A histidine on a short helical stretch marked one edge of the binding site on a head-tail adaptor protein from Bacillaceae. Beside it lay a sheet bearing aromatic and charged side chains. The binder was a three-helix minibinder of 67 residues. All structures and binding changes described here were computed, not measured in the lab.

Target: MNPAKLDCRVEIGQNKSIKNPETKLNEMVWIPFHSCWAERYEPTGRALFEAAVSHLENEVFFNIRPKDGITPGMLLKYKGEEYTIGPVRYGTRKKNLTSLQCRRVD

Starting binder: SMSVAEAFAILIRIVEKFKREGRLSDADFEEADRILREFAKRDLDEDEKKIFYGFEWRITEARRAQQ

Folding the sequences together gives this model.
């Protein structure tokens, strides 16, 4: 992991549905889990790959320093945008990172 | 052997079938899995690798949706 590439500030957590005792209605409450610096990687294709990339719309990778406890279905927030975290890949011996495969929520 | 472009074309067709029909056959899953396993062994650049990861996630989602 090149630390100079960690230039994106992200917050990872999840929303939980909690009943408001006054209204008796469920409200979504943000429960933070982890805030850190990340490398943001959005795959780009050569022209020959444009069709493939268009089928993977909104996919972005965020690479962070190793962190246990991040699971698929959690959310990542960055610059007012929200991402669903899918597969979590723990780094190889050479990279020592956690890679988050994400999809932007529109 | 199959090129990256040929592999992408096949995976696109399978993903489009799932979008259109809502289901994939066992043969569709086996074809997708074979391609993903084959290309996991190859020396791919980062863009290619991440695109295959994208299709892998789409196929996993389709499989879970059909269980």

The binder's third helix lay across the target's sheet, while its first helix met the helical stretch around target H55. Each variant was made from the best design so far, called the parent.

After K41G+F55Y, the binder showed a predicted gain in affinity and became the parent. Position 41, in the second helix, made no lasting contact either way. In the third helix, binder Y55 kept the phenylalanine's contacts with target A52 and L56, reached target H55, and hydrogen-bonded to the backbone of A52. The added hydroxyl was the likelier source of the gain, though it was not tested alone.

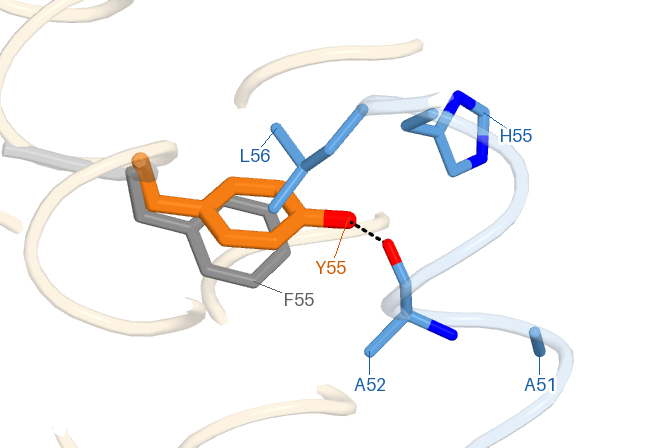
F55Y beside target A52, H55 and L56, with the old side chain gray, the new one orange and target residues blue. Dashes in these pictures mark polar contacts in a single prediction; the text follows the consensus of the predictions, so the two can differ.

The model indicated that W57V+R58P greatly weakened the interface, leaving no reliable placement. Binder W57 had covered target G86, P87 and Q101 through R103, a surface too broad for valine. Proline removed binder R58's hydrogen bond to the target H55 backbone and probably distorted the third helix.

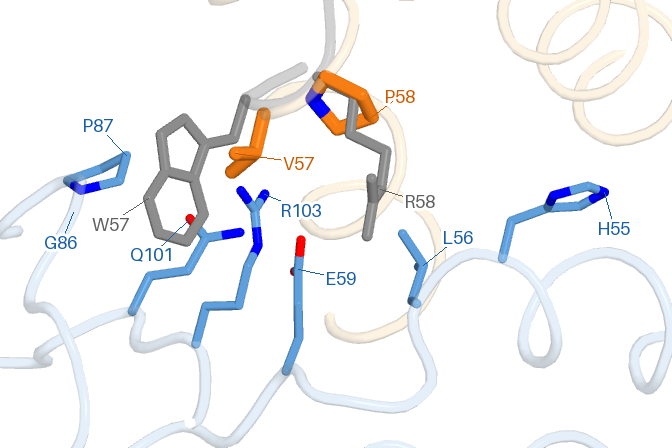
W57V+R58P, overlaid on the parent's pose, near target H55, P87 and R103.

Next to the parent, K50Y+Y55W+E61A was predicted to bind far worse and could not be placed with confidence. Binder K50 had rested against target Y41, P43 and F61. The variant put a ring there, gave up binder Y55's hydroxyl, and removed the salt bridge from binder E61 to target R103. Any of these could have contributed.

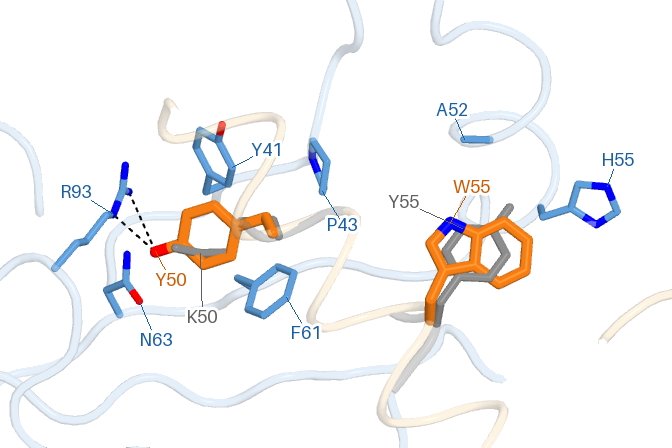
K50Y and Y55W near target Y41, P43, H55 and F61.

Per the model, binding after K19D+Y55H+R58P moved sharply downward, and the pose became uncertain. Binder K19, in the first helix, had hydrogen-bonded to target H55, and binder Y55 and R58 had also touched that residue. All three mutations thus disturbed the same edge of the site, with proline again threatening the helix.

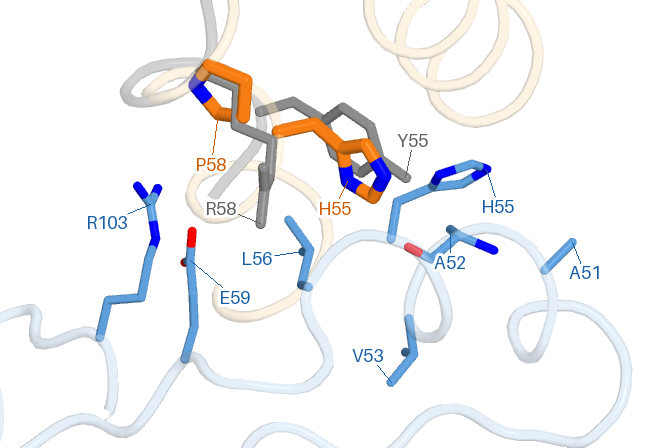
Y55H and R58P, overlaid on the parent's pose, around target A52, H55 and L56.

With E56L+R58H, predicted binding deteriorated severely, and no dependable pose emerged. Leucine could not replace the salt bridge from binder E56 to target R89. Histidine would have eased the repulsion between binder R58 and target R103, but any such benefit was apparently outweighed.

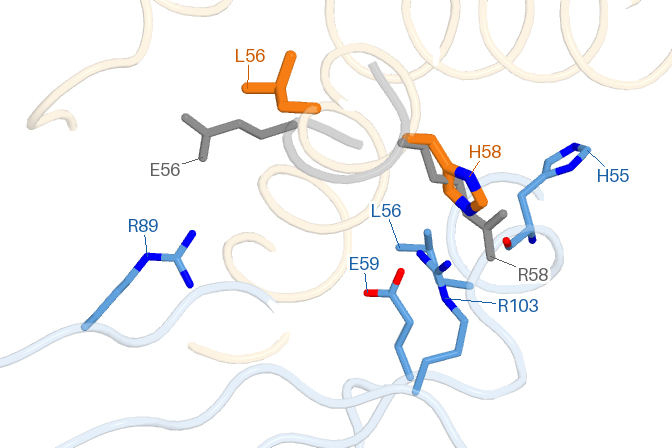
E56L+R58H, overlaid on the parent's pose, near target H55, R89 and R103.

After F39L+G54I, the binder gained predicted affinity and became the new parent. Position 39, in the second helix, stayed out of the interface. Binder G54 had only grazed the target, whereas I54 settled against target L56, E59 and F61. Filling this gap with a nonpolar side chain probably helped, as could removing a glycine from mid-helix. The first helix also adjusted, with binder F8 trading target F49 and A52 for L48.

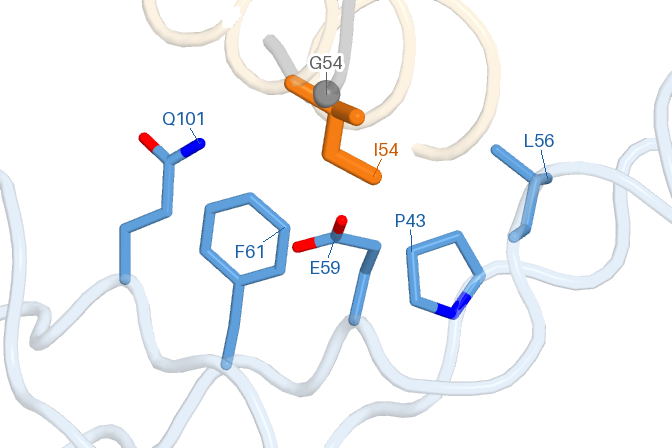
G54I among target L56, E59 and F61.

The model had E46P+Y53L+R58A weakening the interface drastically, with no trustworthy pose. Binder E46, at the start of the third helix, had touched target Y41, and binder Y53 had lain against target F61 and R89. Leucine lacked the flat ring suited to those neighbors. Alanine also removed binder R58's polar contacts, which now included a salt bridge to target E59.

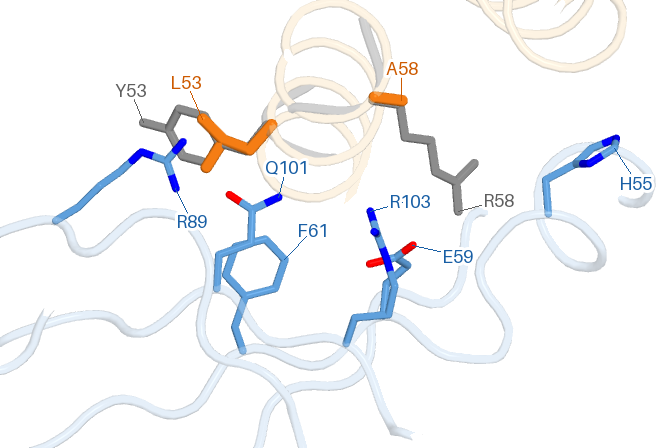
Y53L and R58A, overlaid on the parent's pose, near target E59, F61 and R89.

Compared with the parent, A5S+I54Y was expected to bind far worse, and its placement was unresolved. Binder A5, in the first helix, had only brushed target F49, so suspicion fell on position 54. The space among target L56, E59 and F61 that accepted isoleucine may have been too small for tyrosine.

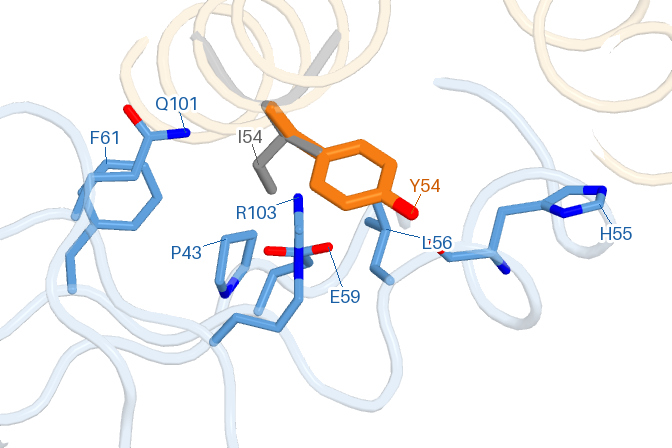
I54Y, overlaid on the parent's pose, beside target L56, E59 and F61.

Modelled binding after I12S+K50F moved neither up nor down, so the parent was kept. Binder S12 had only a light touch where isoleucine had rested on target A52, and binder E16 lost its hold on target H55. Binder F50 retained the lysine's contacts with target Y41, P43 and F61 and added E59. Position 50 therefore seemed to need hydrocarbon surface more than charge.

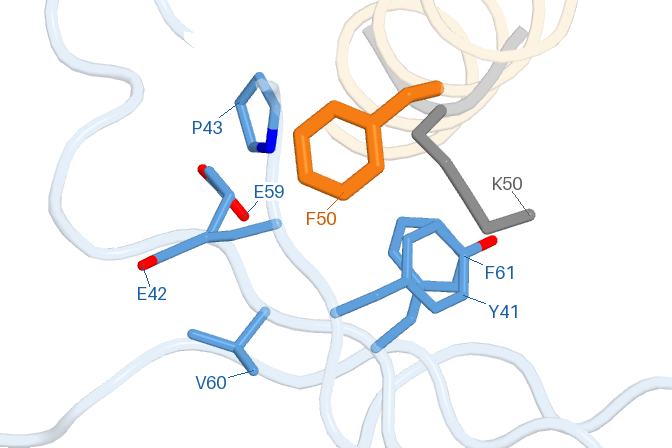
K50F against target Y41, P43, E59 and F61.

With V4M+K50W+I51M, predicted binding fell steeply and the binder shifted on the target. Binder M4 reached target L48, while M51 exchanged L48 for F49. Binder W50 touched target E42, P43 and F61 but not Y41, which also lost its contacts with binder E46 and D47. The bulky indole may have pushed that end of the third helix away, although the methionines could have shared the blame.

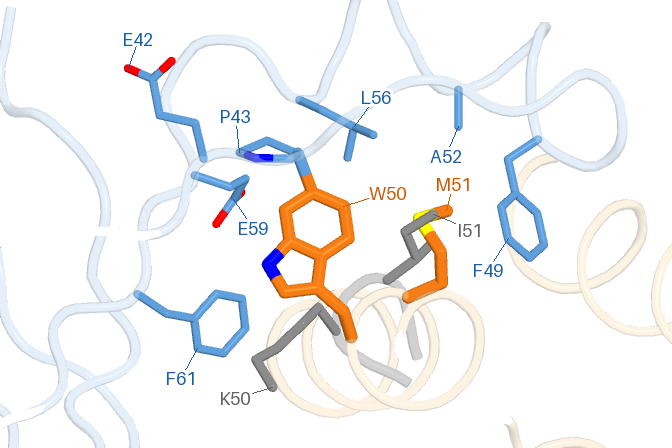
K50W and I51M near target E42, P43, F49 and F61.

After I12Y+Y53D, the binder suffered a large predicted loss in affinity and had no reliable pose. Tyrosine added bulk to the first helix opposite target A52. Aspartate at binder position 53 might have paired with target R89, but it removed the ring and put a charge beside target F61, probably a poor exchange.

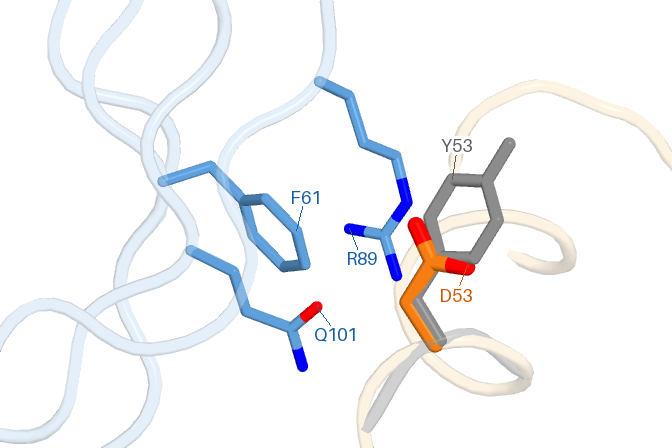
Y53D, overlaid on the parent's pose, beside target F61, R89 and Q101.

According to the model, D47T+E56D+E61R badly weakened the interface, leaving the placement in doubt. Binder D47 had hydrogen-bonded to target Y41 and the loop at T44 and G45. Besides replacing it, the variant shortened the acid that reached target R89 and set a positive charge opposite target R103. Both salt bridges were thus at risk.

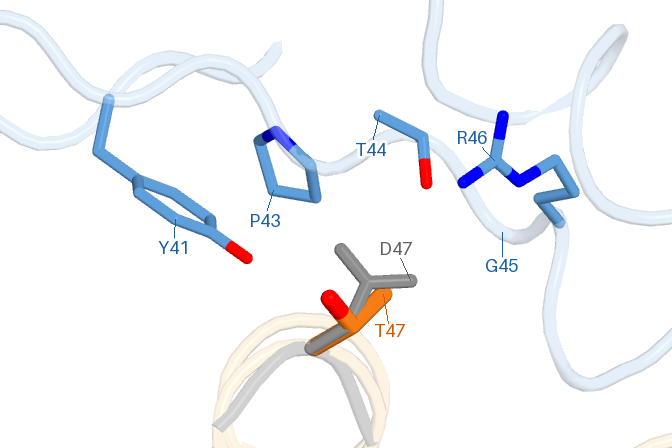
D47T, overlaid on the parent's pose, near target Y41, T44 and G45.

Next to the parent, E16D+Y53F was predicted to bind about equally well and was not carried forward. The shorter binder D16, in the first helix, no longer reached target H55. Binder F53 kept the contacts with target F61 and R89 and the backbone hydrogen bond to Q101, suggesting that the ring mattered more than the hydroxyl.

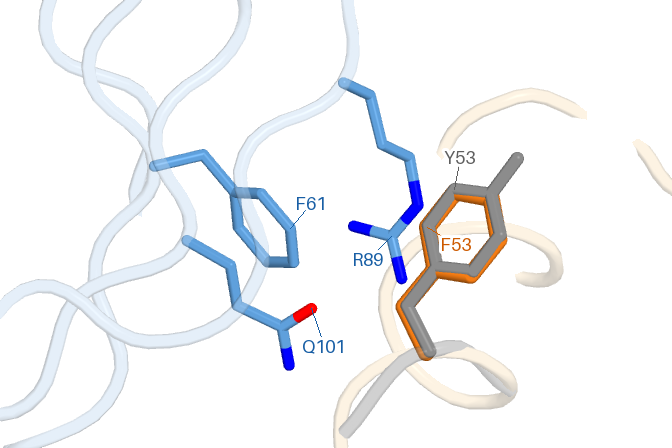
Y53F beside target F61, R89 and Q101.

Per the model, binding after E16L+D47E+Y55L dropped a long way. Binder L16 touched target A52 instead of hydrogen-bonding to H55, and binder E47 left target Y41 and the loop for R46. Binder L55, like the tyrosine in this parent, made only slight contact. Binder I51 and I54 both lost target L56, so looser nonpolar packing may have contributed.

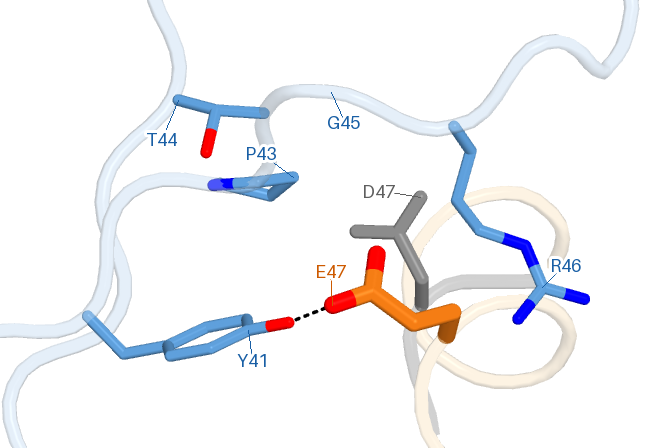
D47E near target Y41, T44 and R46.

With I12S+D47L, predicted binding held steady, and the parent stayed in place. Binder S12 hydrogen-bonded to target H55. Binder L47 gave up the aspartate's hydrogen bonds but lay against target P43 and T44. Unless the serine compensated, those bonds were dispensable, and their loss alone was unlikely to explain the earlier setbacks involving position 47.

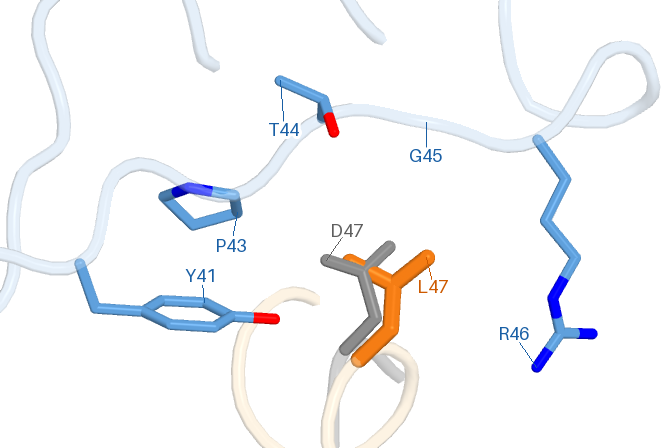
D47L beside target P43 and T44.

After I12G+F52H+R64A, the binder showed a predicted gain in affinity and replaced the parent. Binder G12 gave up target A52 and only skimmed H55, while positions 52 and 64, in the third helix, had no lasting target contact before or after. Binder W57 gained contact with target C102, and binder R58 with target R103. These small changes did not clearly explain the improvement.

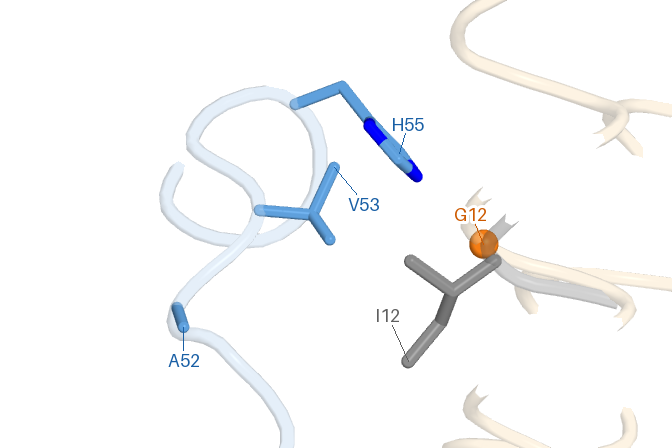
I12G near target A52, V53 and H55.

That variant was the best overall, carrying I12G+F39L+K41G+F52H+G54I+F55Y+R64A. It was predicted to bind far better than the starting design, with a confidently modelled interface.

Final binder: SMSVAEAFAILGRIVEKFKREGRLSDADFEEADRILRELAGRDLDEDEKKIHYIYEWRITEARAAQQ

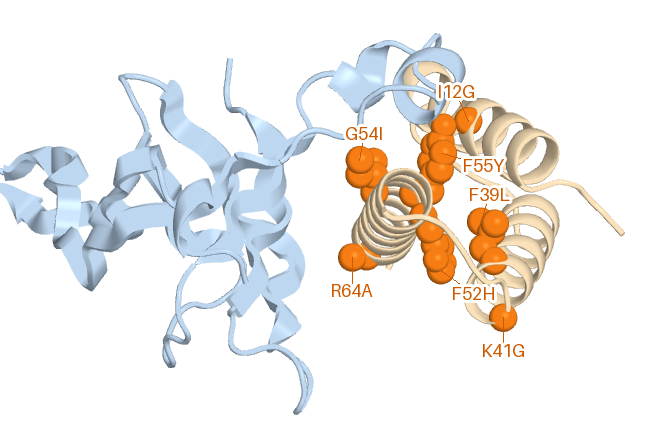
The final complex, with the target pale blue, the binder pale orange and the mutated side chains as orange spheres.

The predictions favored a binder anchored by its third helix, although mutations always came in groups and individual roles remained inferences. That helix offered tryptophan at 57 over target G86, P87 and Q101 through R103, and tyrosine or phenylalanine at 53 against target F61 and R89. Isoleucine at 54 filled the space by target L56, and tyrosine at 55 lay beside target H55. Glutamates at 56 and 61 paired with target R89 and R103, while arginine at 58 reached target E59 and the H55 backbone.

There was more latitude at binder position 50, which accepted lysine or phenylalanine, at 47, which accepted aspartate or leucine, and at 12, which could be as small as glycine. The predictions argued against proline in the third helix, shrinking the rings at 53 and 57, tyrosine at 54, tryptophan at 50, and replacing the charged residues at 56, 58 and 61.